The target is a magnesium transporter MgtE intracellular domain-containing protein from Oscillospiraceae.

Target sequence: MDENTKRMMEQLKADPAALRQLMQSRDGQALMQALTRPDNGAGLQRAMQSAMHGDMNVMAELVGRVAQSPEGAALMERVSQRLQK

Starting antibody Fv, with heavy (HC) and light (LC) chains each numbered sequentially: VH: DVQLQESGPSLVKPSQTLSLTCSVTGDSISSGEWSWIRKFPGNRLEYMGFVLDKDDTYYNPSLKSRISITRDTSKNQYYLDLNSVTTEDTATYYCANELLDYWGQGTLVTVSA VL: DIVLTQSPATLSVTPGNSVSLSCRASQSVGYELHWYQQKSHESPRLLIKYADQLVSGIPSRFSGSGSGTDFTLSINSVETEDFGMYFCQQSLLYPWTFGGGTKLEIK

Here is the predicted structure of the unmutated complex.
């Protein structure tokens, strides 16, 4: 698992307001699209349920798969830069 | 509903600065990206740039640092300044929100001697 | 910059017929491709976001498809109010870019 992805997820877990702001942004909407489209949201739903029980590994794997394509990597860079501001 | 409206001069002389205002109602410009786009004669659209919260900006490199986008959150307005204009800057100028789903009505600016 | 090439430049159609408009990107944009309509003297109107998501309030005769570099906007049973310009726009990489447009006109 990429260390930057793990750090990002810890930051969002600790800051619900930052998560809400990201989700309302253009970058957050693009990320949700990328996480949803491969299986019509089934993997994302499982990852969210696991996260509710304290297991972030499923979400980290799902996000890691998005970053494997050039366009997904570009998206993850946009998300990372938005969170640093 | 978010509403955006451009205002400013419709005629600018070459070498001057083109200055426009976008007035926003129904949403606060204190967060999010607030954009300027222009449409040239011949239907070519160009994304010009945005201003973001904490006054961070992005400018299209095609504008060669002639562009400045600023905001005044107390008036809920943001601004475009385009320096050293030529007749090639004649266009309809639009302001738009982050998602580009709300646009102003557009204002035609003609650059002519 | 990512170049978006729209074809055809002009499309003449009799109302009631269906049409397809093409947008091709110079490199993959994934699903970050959006479609706008612009009628004379109006601002652009978002029709389709993220390749295939119909925007609320847009008639269901509009639909989008594609991913990567090849995208299509479809209009089933064109109505007279549909004539005007159509633009695609990518949001993967800055600067965001628009296609050159397709003019939809009455045959």
């Amino acid at each position: 698992m990429d260390e930057n992805t793990k750090r990002m997820m810890e930051q969002l877990k600790a800051d619900p307001a930052a998560l809400r702001q990201l989700m309302q942004s253009r970058d957050g909407q693009a990320l949700m699209q990328a996480l949803t489209r491969p299986d019509n949201g089934a993997g994302l739903q499982r990852a969210m349920q696991s996260a509710m029980h304290g297991d972030m590994n499923v979400m980290a794997e799902l996000v890691g798969r998005v970053a494997q394509s050039p366009e997904g990597a570009a998206l993850m860079e946009r998300v990372s830069q938005r969170l640093q501001k | 509903d978010v509403q955006l409206q451009e205002s400013g001069p419709s005629l600018v002389k070459p070498s001057q600065t083109l200055s426009l205002t976008c007035s926003v109602t129904g949403d606060s410009i204190s967060s999010g990206e607030w954009s300027w786009i222009r449409k040239f004669p011949g239907n070519r659209l160009e994304y010009m740039g945005f201003v973001l919260d904490k006054d961070d900006t992005y400018y299209n490199p095609s504008l060669k640092s002639r562009i400045s986008i600023t905001r005044d959150t107390s008036k809920n307005q943001y601004y475009l300044d385009l320096n050293s204009v030529t007749t090639e800057d004649t266009a309809t100028y639009y302001c738009a929100n982050e998602l580009l789903d709300y646009w102003g009505q557009g204002t035609l600016v003609t650059v002519s001697a | 910059d990512i170049v978006l090439t729209q074809s055809p430049a002009t499309l003449s159609v009799t109302p009631g017929n269906s049409v397809s408009l093409s947008c091709r990107a110079s490199q993959s944009v994934g699903y970050e491709l959006h479609w706008y309509q612009q009628k004379s003297h109006e601002s652009p109107r978002l029709l389709i976001k993220y390749a295939d998501q119909l925007v609320s309030g847009i008639p269901s005769r509009f639909s989008g498809s594609g991913s990567g570099t090849d995208f299509t906007l479809s209009i089933n049973s064109v109505e007279t109010e549909d004539f005007g310009m159509y633009f695609c726009q990518q949001s993967l990489l800055y600067p965001w870019t628009f296609g050159g447009g397709t003019k939809l006109e009455i045959k």

All structures and outcomes here are computed predictions, with no experiment to confirm them.

What happens with LC E32M, Y94R and W96P? LC E32 forms a salt bridge with target R78, while LC Y94 hydrogen-bonds to target R26 and LC W96 rests against it. Predicted binding is weaker, so the starting design remains the baseline. LC M32 touches target A30, LC P96 has no lasting contact, and LC R94 sits against target R78, probably adding repulsion where an attraction has been removed.

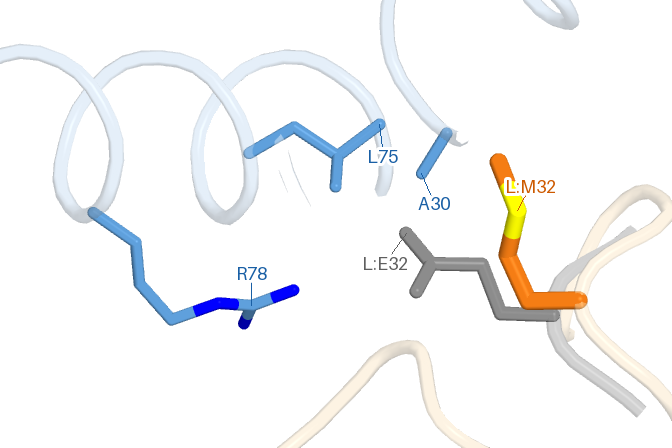
LC E32M near target A30, L75 and R78, with the old side chain gray, the new one orange and the target blue. Throughout, dashed lines are the polar contacts of just the one model drawn; the discussion ignores those that don't recur across predictions.

How do HC E98D and LC W96G fare? Both original residues touch target R26, and HC E98 also contacts target S25 and pairs with R82. This trial weakens predicted binding. HC D98 makes only a backbone hydrogen bond with target R26, and the glycine loses contact, suggesting that reach and bulk matter here.

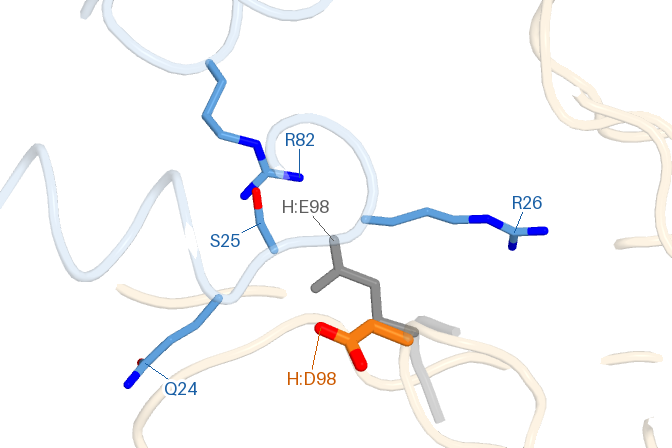
HC E98D beside target S25, R26 and R82.

What about LC E32H and L92K, where the glutamate pairs with target R78 and the leucine lies against target E71 and A74? Predicted binding is far weaker. No reliable pose emerges, but removing an acid and adding a base near target R78 plausibly spoils the charge match.

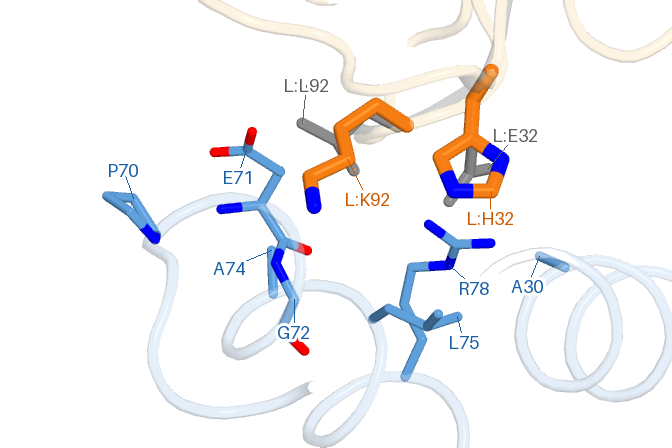
LC L92K and E32H overlaid on the earlier pose, near target E71, A74 and R78.

What follows from HC D55E and LC S91P? The aspartate has no steady partner, and the serine's backbone hydrogen-bonds to target R78. Predicted binding is stronger, and both replacements enter the baseline. LC P91 keeps that bond and meets target R26, LC Y50 gains a hydrogen bond to the backbone of target A30, and HC E55 stays unengaged. Proline may steady the loop, though its effect is not isolated.

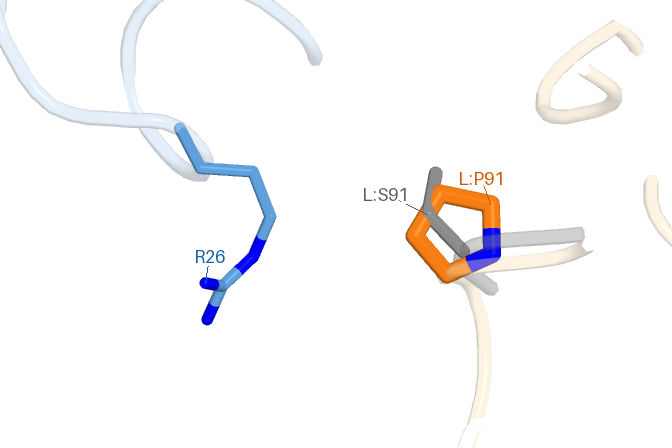
LC S91P beside target R26.

How does the new baseline take HC L52M, HC E98P and LC Y50R? The leucine grazes target K85, the glutamate holds target R26 and R82, and the tyrosine covers target Q29, A30 and Q33. The result is much weaker predicted binding, with no dependable pose. Losing an acid and gaining an arginine probably suits this arginine-rich surface poorly.

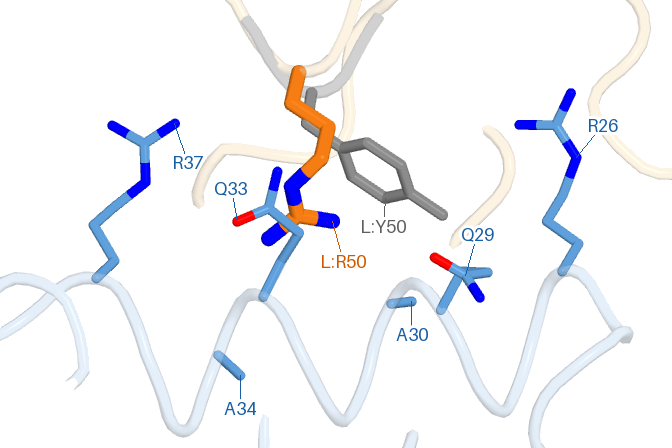
LC Y50R near target Q29, A30 and Q33.

What do LC Y31F, Q53N and L92F do? The tyrosine touches target R37, the glutamine hydrogen-bonds to target Q33, and the leucine meets target E71 and A74. They make predicted binding stronger, and all are carried forward. LC F31 spreads across target Q33, A34 and R37, while LC N53 and F92 keep their predecessors' contacts. Broader aromatic packing may outweigh losses elsewhere, including the bond from LC P91 to target R78.

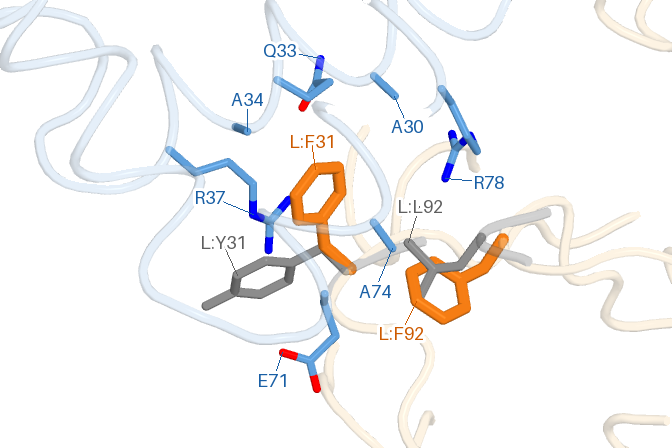
LC L92F and Y31F with target Q33, A34, R37, E71 and A74.

HC E33 forms salt bridges with target R26 and R82, and LC D52 with target R37, so what comes of HC E33D with LC D52Q? Predicted binding weakens sharply. HC D33 keeps both bridges, but neutral LC Q52 has no steady contact, making the lost pairing with target R37 the likelier cause.

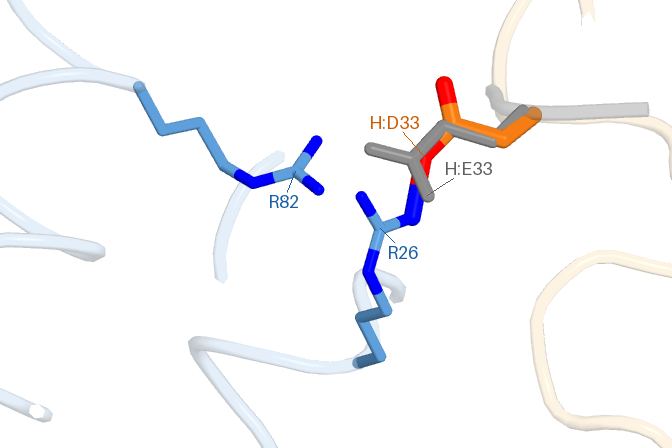
HC E33D with target R26 and R82.

And if HC E33D comes with LC F92L and W96P, replacing rings that touch target E71 and A74, and R26, respectively? Again predicted binding is far weaker. HC D33 now bridges only to target R26, LC L92 touches target E71 and L75 without the backbone bond to R78, and LC P96 disengages. These losses around the target's arginines probably add up.

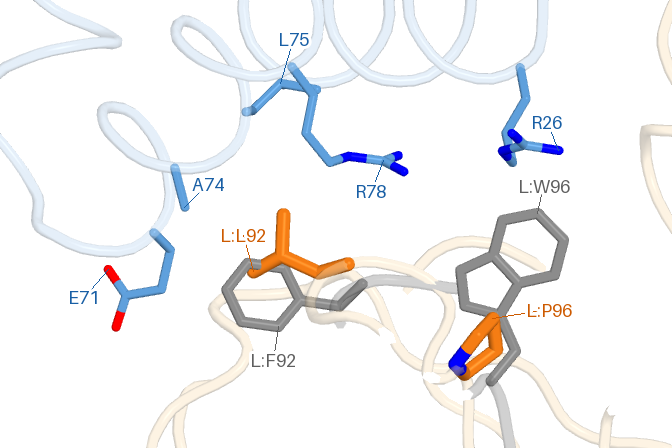
LC F92L and W96P near target R26, E71, L75 and R78.

What is the effect of HC E98W with LC E32T and F92W? The glutamates pair with target R82 and R78, respectively, and the phenylalanine covers target E71 and A74. Far weaker predicted binding follows. The pose is uncertain, but neither tryptophan nor threonine can form a salt bridge, a likely reason.

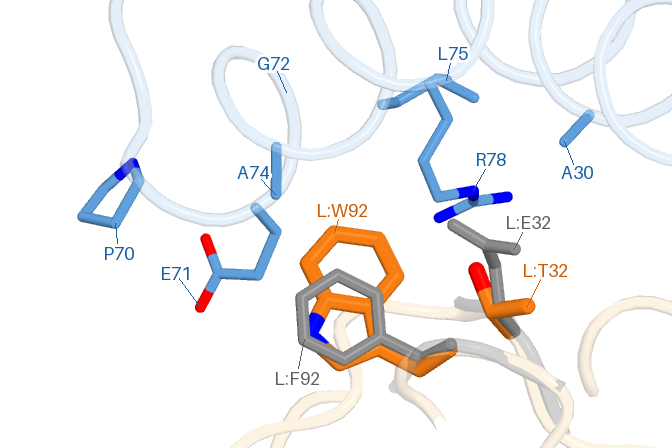
LC F92W and E32T overlaid on the earlier pose, near target E71, A74 and R78.

Where do HC L52S, HC E98L and LC G30V lead? HC L52 and LC G30 only brush target K85 and E71, respectively, whereas HC E98 engages target S25, R26 and R82. Predicted binding is much weaker, without a trustworthy pose. Leucine offers bulk but no charge, which may leave target R82 short of a partner.

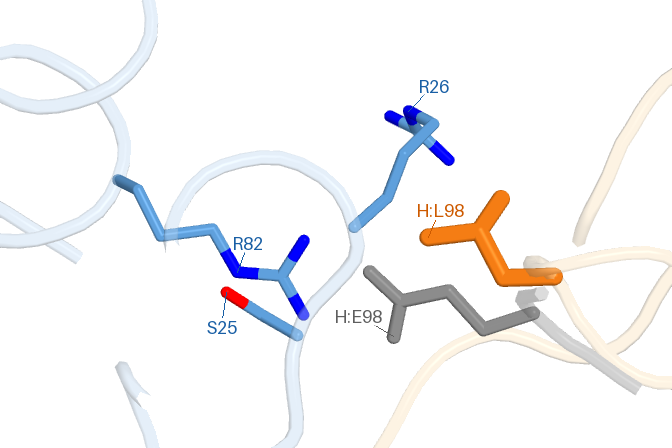
HC E98L overlaid on the earlier pose, beside target S25, R26 and R82.

What about LC S28F, F31D and P91Q? The serine hydrogen-bonds to target E71, the phenylalanine spans target Q33, A34 and R37, and the proline skims target R26 and R78. This trial greatly weakens predicted binding, and the pose shifts. LC F28 meets target P70 and E71, and LC Q91 bonds to target R26, but LC D31 loses contact and HC E33 no longer bridges to target R26. The new contacts apparently cannot compensate.

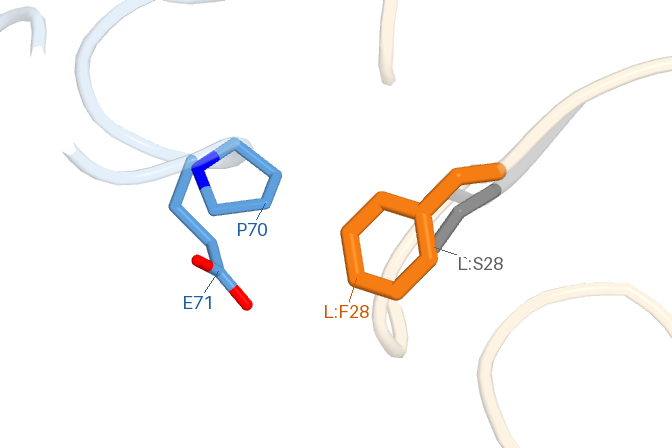
LC S28F near target P70 and E71, with the old binder overlaid on the new pose.

Suppose the same ring on target Q33, A34 and R37 and the same lightly touching proline change through LC F31L and P91G instead? Predicted binding comes out far weaker. With no reliable pose, contacts cannot explain it, though a lost flat surface and a floppier loop are plausible causes.

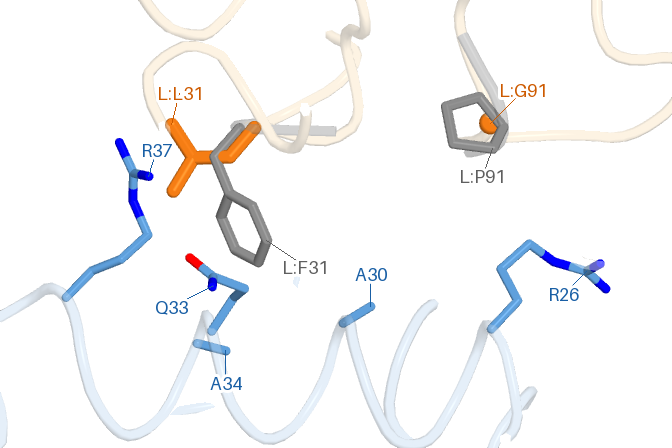
LC F31L and P91G overlaid on the earlier pose, near target R26, Q33, A34 and R37.

What does HC E98L do alongside LC G30L, changing a partner of target R26 and R82 and a glycine that grazes target E71? Predicted binding is much weaker, and the antibody sits differently. HC L98 touches target Q24, while LC L30 reaches target L44, Q45 and M48. Lost charge or added bulk may disfavor the previous arrangement.

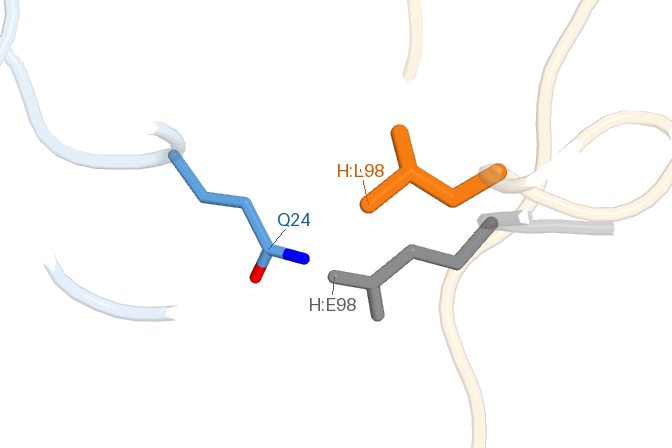
HC E98L near target Q24, with the old binder overlaid on the new pose.

How about HC G32F with LC V29A and E32R? The glycine has no regular contact, the valine brushes target E71, and the glutamate pairs with target R78. They leave predicted binding far weaker and the pose unresolved. Reversing the charge opposite target R78 probably turns attraction into repulsion.

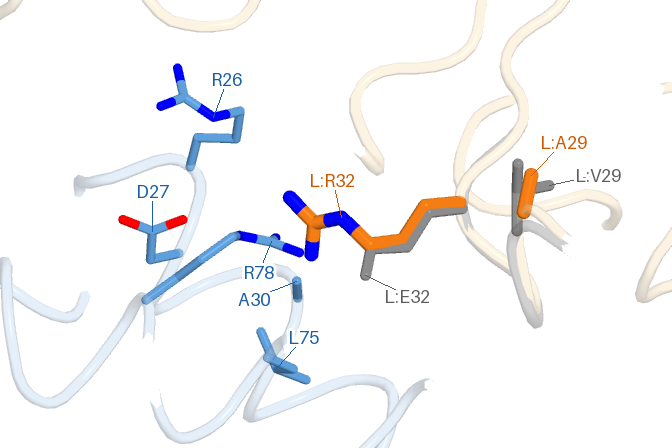
LC E32R and V29A overlaid on the earlier pose, near target R26, A30 and R78.

What results from LC F31S, Y50W and D52E, where both rings line the target helix around Q33 and the aspartate pairs with target R37? Predicted binding becomes much weaker. No dependable pose shows why, although swapping the LC F31 ring for a small serine could remove important packing.

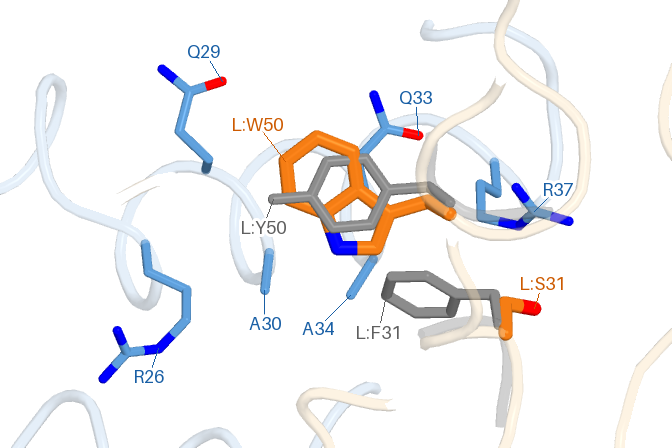
LC Y50W and F31S overlaid on the earlier pose, near target A30, Q33 and R37.

What if LC Y50W comes with LC W96F, where the tyrosine covers target Q29, A30 and Q33 and the tryptophan touches target R26? Predicted binding is stronger, and this becomes the baseline. Both new rings preserve those contacts, while HC L99 regains target Q29 and LC F31 reaches target A30. The fit may be snugger, and LC W50 alone seems unlikely to explain the previous trial.

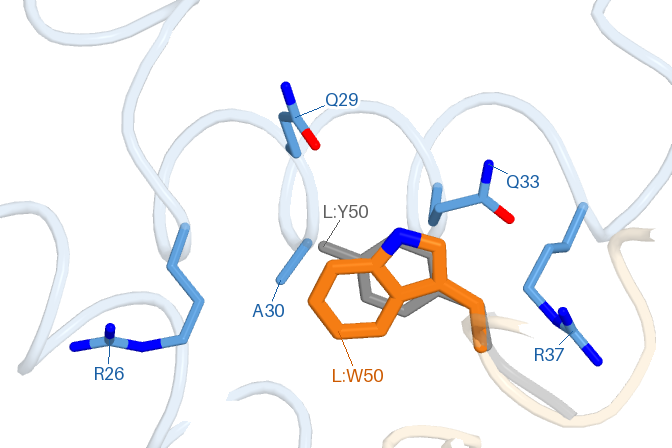
LC Y50W beside target Q29, A30, Q33 and R37.

How do HC E98N, HC L99Y and LC F92W compare? The glutamate bridges to target R82, the leucine touches target R26 and Q29, and the phenylalanine's backbone bonds to target R78. Predicted binding is far weaker. HC N98 and Y99 hydrogen-bond to the target backbone around Q24, and LC W92 still covers target E71 and A74. Those links to target R82 and R78 vanish, however, as does the LC Y94 bond to target R26, apparently a poor trade.

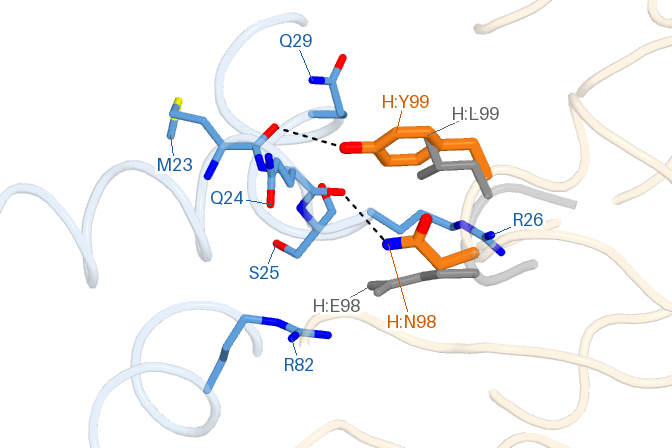
HC L99Y and E98N near target M23, Q24, R26, Q29 and R82.

What happens with HC E98P and LC F31V, replacing the acid at target R26 and R82 and the ring across target A30, Q33, A34 and R37? The pair weakens predicted binding greatly. HC P98 makes just a backbone bond to target R26, LC V31 touches only target R37, and HC E33 loses its bridge to target R26. Reduced charge pairing and packing probably both contribute.

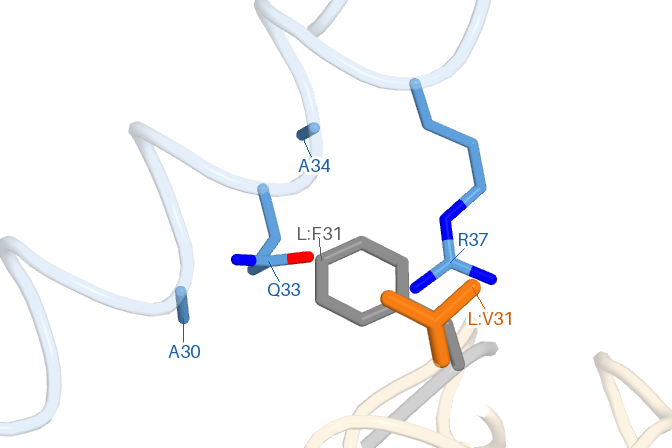
LC F31V beside target A30, Q33, A34 and R37.

The best design carries HC D55E and LC Y31F, Y50W, Q53N, S91P, L92F and W96F, with far stronger predicted binding than the start.

Its sequence: VH: DVQLQESGPSLVKPSQTLSLTCSVTGDSISSGEWSWIRKFPGNRLEYMGFVLDKEDTYYNPSLKSRISITRDTSKNQYYLDLNSVTTEDTATYYCANELLDYWGQGTLVTVSA VL: DIVLTQSPATLSVTPGNSVSLSCRASQSVGFELHWYQQKSHESPRLLIKWADNLVSGIPSRFSGSGSGTDFTLSINSVETEDFGMYFCQQPFLYPFTFGGGTKLEIK

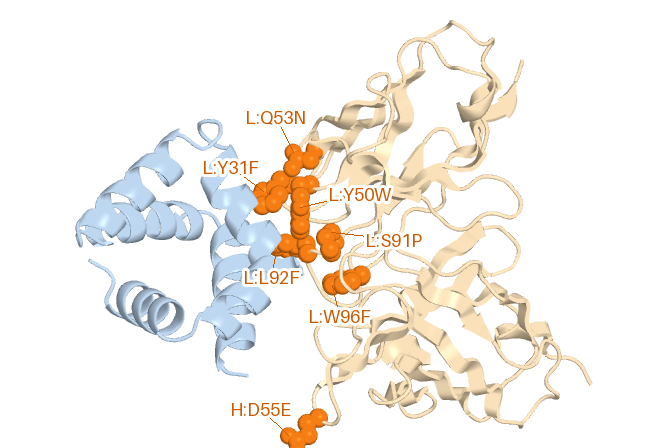
The final complex, with the target pale blue, the binder pale orange and changed side chains as orange spheres.

The predictions favor acids facing the target's basic residues: HC E33 at target R26 and R82, HC E98 at target R82, LC E32 at target R78 and LC D52 at target R37. HC D56, never varied, pairs with target K85. They also favor aromatic packing, with LC F31 and W50 along the target helix from Q29 to R37, LC F92 on target E71 and A74, and LC F96 joining HC L99 on target R26. Polar LC S28, N53 and Y94 add hydrogen bonds to target E71, Q33 and R26, respectively, and proline appears to suit LC 91.

Because replacements always come in groups, these preferences are inferences. The modelled pattern argues against shortening or neutralizing HC E98, removing the acids at LC 32 and 52, placing positive charge near target R78, or giving up the rings at LC 31 and 96.